A binder for this site on a rubrerythrin from Halanaerobiales faced a problem of mixed chemistry. The surface was largely helical, with exposed nonpolar side chains lying close to charged and polar ones. Covering the former could exclude water to advantage, but burying the latter without suitable partners would carry a cost.

Target sequence: MFTSRLKGIEALEMAKNIEKDGFEFYQEQADRVDDDLKKLFLKLANDEKDHYKRFEELKHDHKKKTGEEDDYVYEPEVSAYLRVLVESTIFPEKAIKSFNNLDSILNFAIQAEKDSILFYQELLKYNKGRTAEVLTRLIKEEKTHLLDLTKYKADLK

Starting design, a 90-residue minibinder: NPLTPDELNENQRLLTAALKVVFPQNLDFFRALYEAGDRLIDRFIELVKEILYSPRLKTQADFERALLRAIAEVRREIAEQRAAEARRRN

Predicted starting complex, target first:
Amino acid sequence: MFTSRLKGIEALEMAKNIEKDGFEFYQEQADRVDDDLKKLFLKLANDEKDHYKRFEELKHDHKKKTGEEDDYVYEPEVSAYLRVLVESTIFPEKAIKSFNNLDSILNFAIQAEKDSILFYQELLKYNKGRTAEVLTRLIKEEKTHLLDLTKYKADLK
Amino acid sequence: NPLTPDELNENQRLLTAALKVVFPQNLDFFRALYEAGDRLIDRFIELVKEILYSPRLKTQADFERALLRAIAEVRREIAEQRAAEARRRN
Repeated sequence: MFTSRLKGIEALEMAKNIEKDGFEFYQEQADRVDDDLKKLFLKLANDEKDHYKRFEELKHDHKKKTGEEDDYVYEPEVSAYLRVLVESTIFPEKAIKSFNNLDSILNFAIQAEKDSILFYQELLKYNKGRTAEVLTRLIKEEKTHLLDLTKYKADLK
Repeated sequence: NPLTPDELNENQRLLTAALKVVFPQNLDFFRALYEAGDRLIDRFIELVKEILYSPRLKTQADFERALLRAIAEVRREIAEQRAAEARRRN
């Protein structure tokens, strides 16, 4: 006897945690940088906070409904794998506190945005309906984050 | 010795690549890990984070081997949990 609803809740919780970690990263690094980069990081932190709210809303809607067709996400082994991947490699807490070099902070942020895009693209493969619509929008917004960061890095030269 | 930001970025890249290789070769472990519950999932995540911060691992193959060692350790812990559950039923 299986309950696919738990897998859907786990996927939404994973996405929520990515956005929470992104918010904390950008908020923390904004205190360590000046001028235009501080403004950029605060903007990105605010975007991540909005994304967290959107995933929280999806999670609440999912709990209120039964038999959602859009909520079947992954086999158990895929769910465990994605959780390990997210929680151990994307925005690791210790790395955030170690950065004192602007170039390394930017490189880490750029890599983290790439990893988030790849993770959301993986989630999108197994989601439909409203969840797929949110993921598609978030992928577009994360790609904008990646572009803004790479433009900033290029302009330092 | 703490890692430099560049070393940590490289470790993150190599670990991510290693996880993508190791996962399809160890599906039975990841299913068992899911079924074992949050405590053992978090335990495995702790081991993977230790691998991330290792100053000694240089190549993707090094990270793959470290992951396989962590898998072996948590497989034993899953077996112990199942054995303890079986003893309680008896």

All structures and binding changes described here were computational predictions, not experimental observations. Each candidate carried one or more replacements in the binder and was compared with the running best, initially the starting design.

## Candidate 1

N9T left predicted binding unchanged. In binder helix 1, asparagine had only grazed target N107 and F108, whereas the β-branched threonine packed against target N107 and Q111. The closer contact brought no evident benefit, and the starting design was retained.

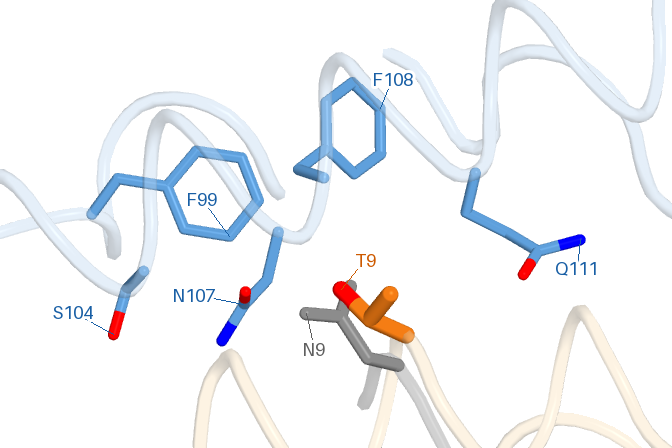
N9T beside target N107, F108 and Q111, with the old side chain gray, the new one orange and target residues blue, as in all close-ups. Each close-up shows one of several predicted models, with close polar atoms joined by dashes; the description keeps to bonds found in a majority of the models.

## Candidate 2

F23Y+Y34D+Y53R improved predicted binding and became the running best. In helix 1, binder Y23 kept the phenylalanine's contacts with target E77 and Y81 but lost V78. In helix 2, the smaller D34 kept target P76 and lost S79. In helix 3, R53 gave up the tyrosine's packing and backbone hydrogen bond with target K94. Elsewhere, binder L19 reached target Y81 and binder K20 reached target E122. The gain may have reflected this shift in packing, but no single replacement could be credited.

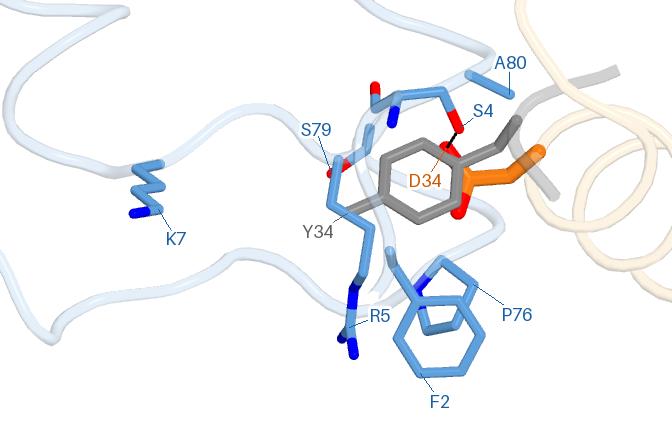
Y34D with target P76, S79 and A80.

## Candidate 3

Q12M caused a large predicted loss. In the running best, this helix 1 glutamine had hydrogen-bonded to the backbone of target T89 and I90, and to Q111 and D115. Methionine has a similar length but no amide, so it plausibly left those polar groups unpartnered. The complex could not be modelled with confidence.

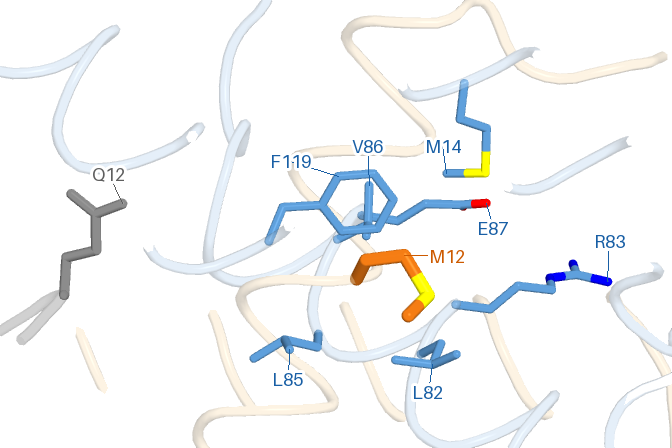
Q12M laid onto the earlier pose, with target L85, V86 and E87.

## Candidate 4

Q12K+F30H+F44I was computed to be strongly unfavorable, and no reliable pose emerged. Besides removing the glutamine's amide, it altered binder F30 in helix 2, which had lain against target E77, A80 and Y81, and binder F44 in helix 3, which had covered target V84. Histidine is more polar and isoleucine smaller than phenylalanine, so any of these changes could have contributed.

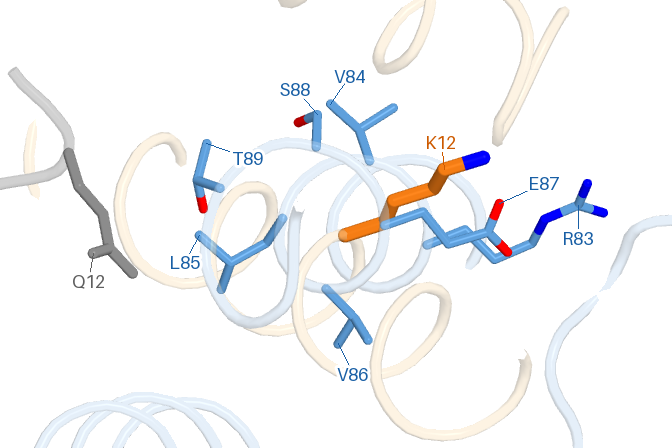
Q12K laid onto the earlier pose, with target E87, S88 and T89.

## Candidate 5

Q12R+D34E+D38E underperformed badly in silico. The glutamine's hydrogen-bonding amide gave way to a larger, charged group, and two binder acids were lengthened: D34, which had rested on target P76, and D38 in helix 3, which had formed a salt bridge with target R83. Without a dependable model of the complex, the cause remained open.

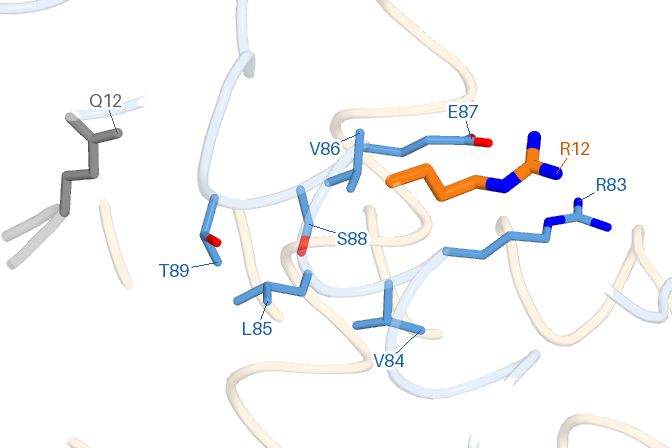
Q12R laid onto the earlier pose, with target E87, S88 and T89.

## Candidate 6

With L27F+R31W, predicted binding was sharply reduced and the binder's placement became uncertain. In helix 2, L27 had only brushed target E77, while R31 had packed on target P76 and formed a salt bridge with E77. Two aromatic rings beside that carboxylate probably compensated poorly for the lost positive charge.

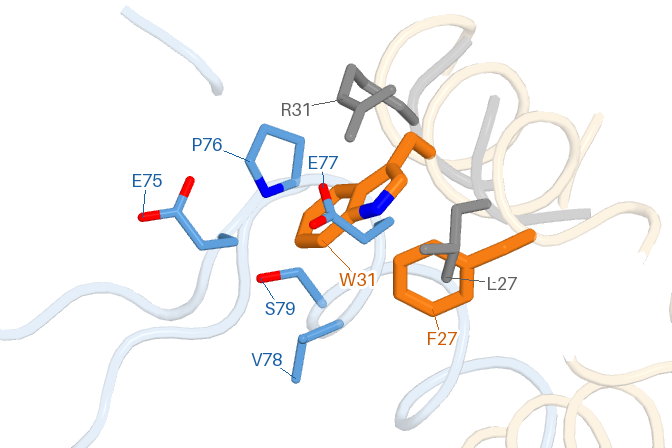
L27F+R31W laid onto the earlier pose, with target E75, P76 and E77.

## Candidate 7

V48N was computed to be neutral and was not kept. In helix 3, asparagine preserved the valine's packing on target S88 and added a hydrogen bond to it. However, binder I45 and K49 lost contact with that serine, and binder K20 with target E122, perhaps offsetting the new bond.

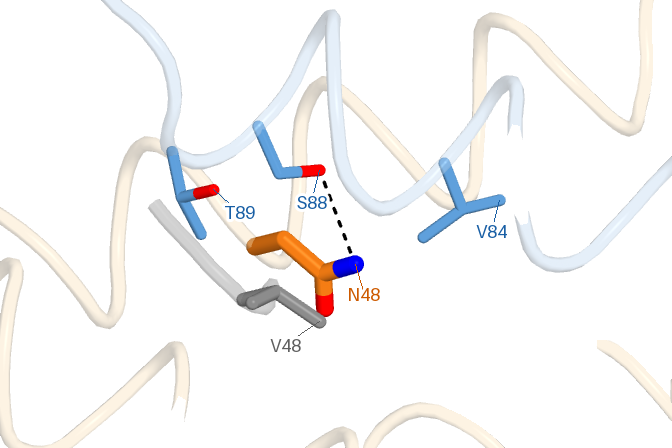
V48N with target V84, S88 and T89.

## Candidate 8

N9T, now on the background of candidate 2, gave a predicted gain and was carried forward. Threonine again packed against target N107 and Q111, where asparagine had just skimmed Q111. This time binder P5 also gained target F99, and binder D6 hydrogen-bonded to target S104, although binder Q12 lost its hydrogen bond to target Q111 and binder L19 lost target Y81 and L85. The start of helix 1 appeared better seated, and the contrast with candidate 1 suggested that the benefit depended on background.

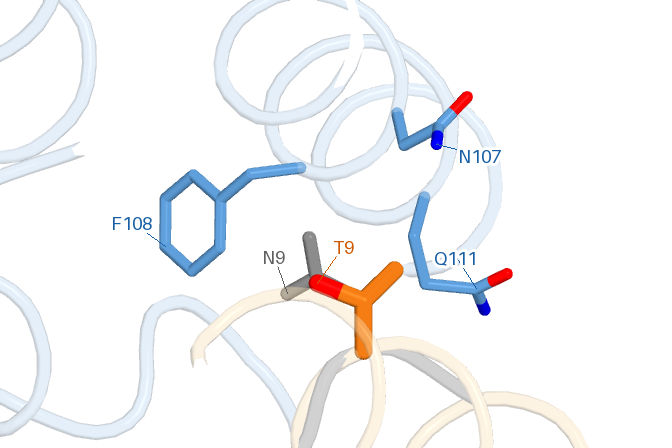
N9T with target N107, F108 and Q111, the old binder laid onto the new pose.

## Candidate 9

L8W+L19I+V48H reduced predicted binding. In helix 1, the larger W8 added target E93 to the leucine's contact with I96, but I19 lost target V84 and only grazed L85 and S88. Binder H48 stayed on target S88. Binder T9 also lost target Q111, and binder D6 its packing on target S104, suggesting that helix 1 fitted less well.

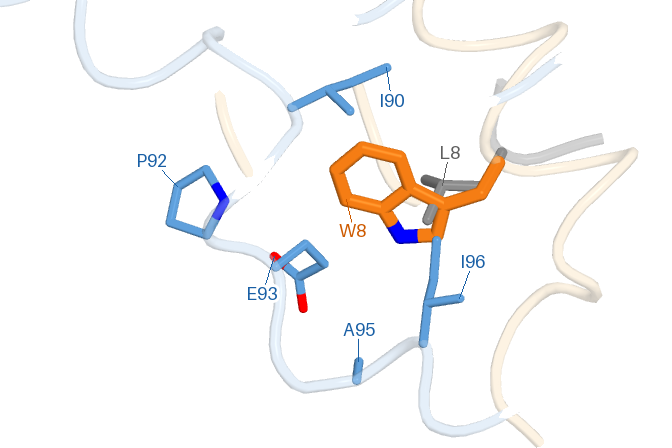
L8W with target P92, E93 and I96.

## Candidate 10

Q12R alone produced a large predicted loss. The glutamine had hydrogen-bonded to target D115 and the T89 backbone while packing on P92 and Q111. Arginine could in principle pair with the aspartate, but no trustworthy pose was obtained to show whether it did.

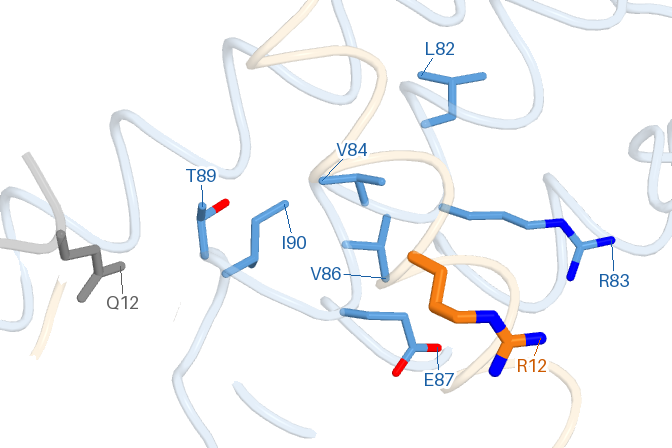
Q12R laid onto the earlier pose, with target E87, T89 and I90.

## Candidate 11

For Q12M+L19A+K49N, predicted binding was greatly reduced. Binder M12 packed against target P92, F108 and Q111 but lacked the glutamine's hydrogen bonds to T89 and D115. Binder A19 no longer reached target V84, and N49 in helix 3 remained peripheral, like the lysine before it. Together with candidate 3, this suggested that packing alone was insufficient at position 12.

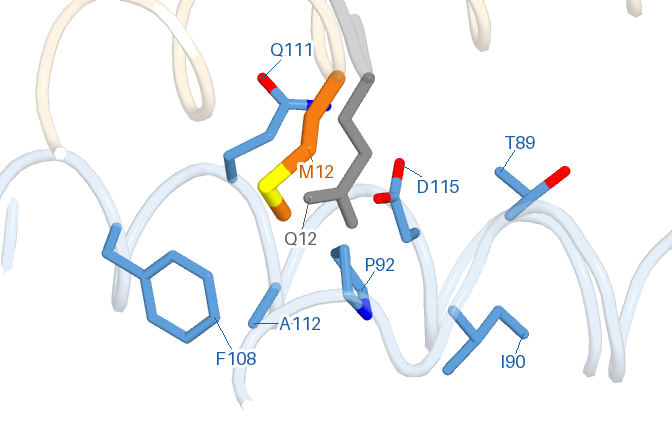
Q12M with target P92, F108, Q111 and D115.

## Candidate 12

L19F+F30V+F44Q was computed to be highly unfavorable, leaving the binding mode unresolved. Binder L19 and F44 had both covered target V84, and binder F30 had rested on target E77, A80 and Y81. Enlarging the first, making the second polar and shrinking the third probably disrupted this largely nonpolar patch, though their effects could not be separated.

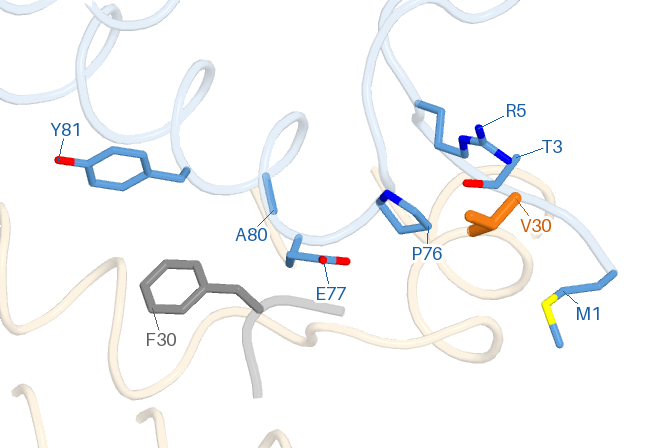
F30V laid onto the earlier pose, with target E77, A80 and Y81.

## Candidate 13

Q12R+P24D outperformed the running best in silico and replaced it. Binder R12 exchanged the glutamine's hydrogen bonds for a salt bridge with target D115 and packing on F91, Q111 and A112. Binder L19 regained target Y81 and L85, and binder K20 formed a salt bridge with target E122. Position 24, in helix 1, made no lasting target contact as either residue, yet P24D was the only difference from candidate 10. The contacts did not explain this; removing proline may have let the helix adjust to accommodate arginine.

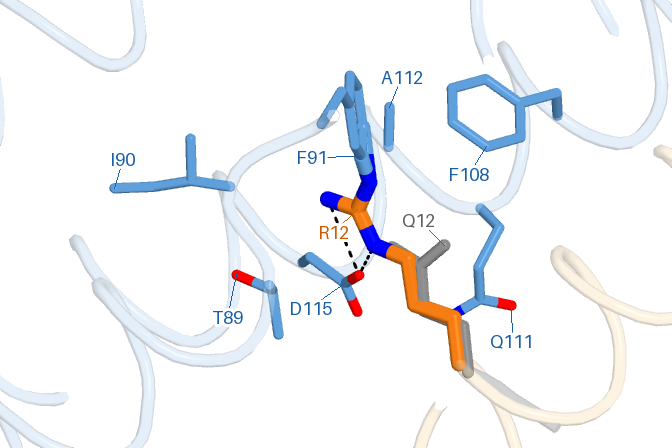
Q12R with target F91, Q111, A112 and D115.

## Candidate 14

P2A+K20A+I41L made no appreciable difference to predicted binding and was set aside. Binder position 2, in a loop, remained away from the target. Alanine at helix 1 position 20 removed both the salt bridge with target E122 and a possible repulsion from target K125. In helix 3, L41 packed on target R83 as isoleucine had. Binder D38 lost its salt bridge with that arginine, while binder D34 gained a hydrogen bond to the target R5 backbone.

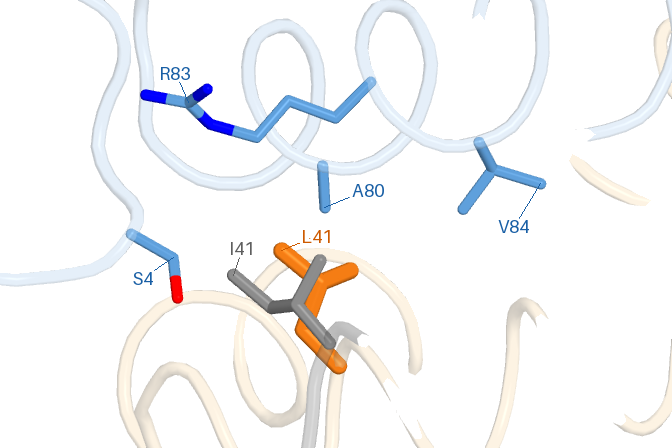
I41L with target A80, R83 and V84.

## Candidate 15

D38T+F44W+I45F led to a large predicted loss, with no convincing pose. Threonine removed the charge that had paired with target R83. Binder F44 and I45 had both packed on target V84, with I45 also touching E87, and larger rings may have crowded this face of helix 3.

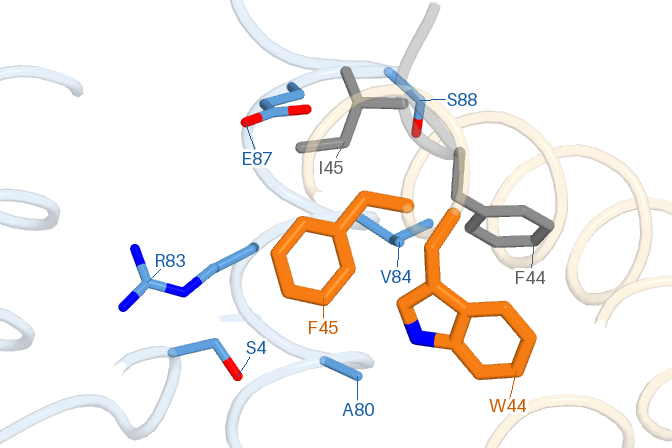
F44W+I45F with target R83, V84 and E87.

## Candidate 16

R12F+L19V+L27V strongly underperformed in silico and could not be placed reliably. Phenylalanine could not reproduce the arginine's salt bridge with target D115, and valine offered less reach than binder L19, which had spanned target Y81, V84 and L85. Both were likelier causes than shortening binder L27, which had scarcely met target E77.

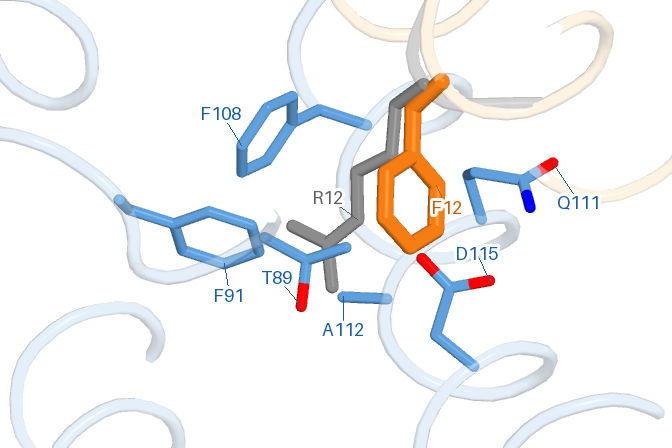
R12F laid onto the earlier pose, with target F91, Q111 and D115.

## Candidate 17

Under K20A+I41L, predicted binding was unchanged, so the running best stood. As in candidate 14, binder L41 stayed on target R83, and the salt bridges to target E122 and R83 disappeared. Binder D34 gained hydrogen bonds with target T3, S4 and R5, which may have compensated. Omitting P2A had no evident consequence.

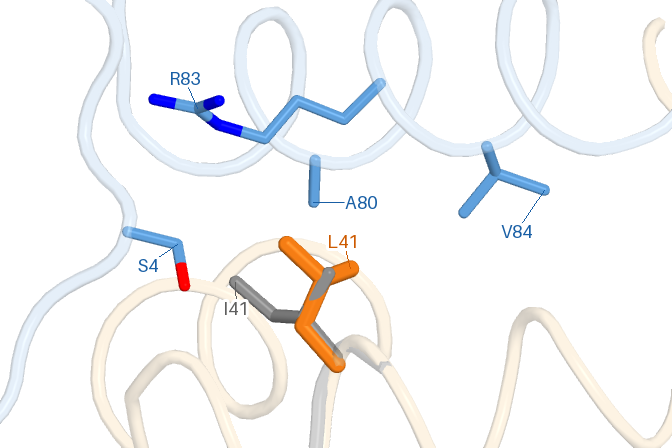
I41L with target S4, R83 and V84.

## Candidate 18

L19Y was computed to be very unfavorable, and the pose became uncertain. Leucine had fitted against target Y81, V84 and L85. A rigid ring bearing a hydroxyl was probably too bulky or too polar for that space.

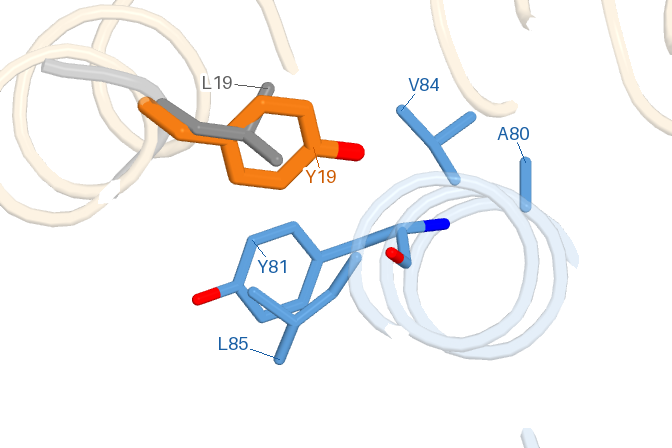
L19Y laid onto the earlier pose, with target Y81, V84 and L85.

## What the predictions favored

The best design overall was candidate 13, which carried N9T+Q12R+F23Y+P24D+Y34D+Y53R and showed a large predicted gain over the start, with a confidently modelled interface.

Final sequence: NPLTPDELTENRRLLTAALKVVYDQNLDFFRALDEAGDRLIDRFIELVKEILRSPRLKTQADFERALLRAIAEVRREIAEQRAAEARRRN

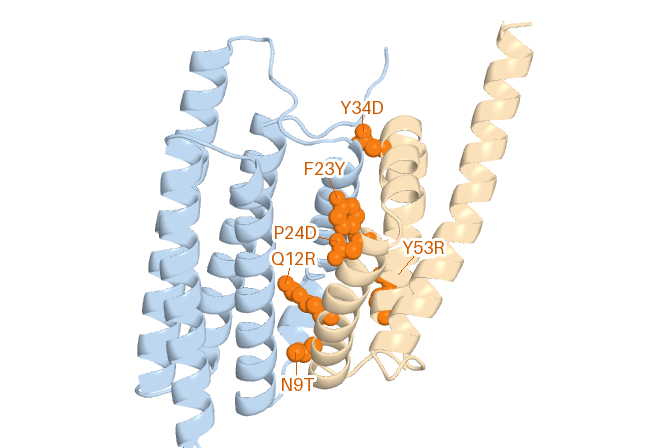
The final complex, with the target pale blue, the binder pale orange and side chains differing from the start as orange spheres.

The predictions favored nonpolar cover over target A80, Y81, V84 and L85, supplied by binder L19, F30, F44 and I45, with an aromatic residue at position 23. Every candidate that altered L19, F30, F44 or I45 lost predicted binding, although only L19Y was tested alone.

Beside target D115, binder position 12 favored a hydrogen-bond donor: glutamine, or arginine when accompanied by P24D. Threonine suited position 9, against target N107 and Q111, with a benefit that depended on background. Binder R31 provided a positive partner for target E77, though its contribution was not isolated. Positions 20, 41 and 48 tolerated some change, and the salt bridges to target E122 and R83 appeared exchangeable for other contacts.

The predictions argued against nonpolar residues at position 12, aromatic bulk at position 19, and combinations that resized or added polarity to the side chains covering the target's nonpolar patch.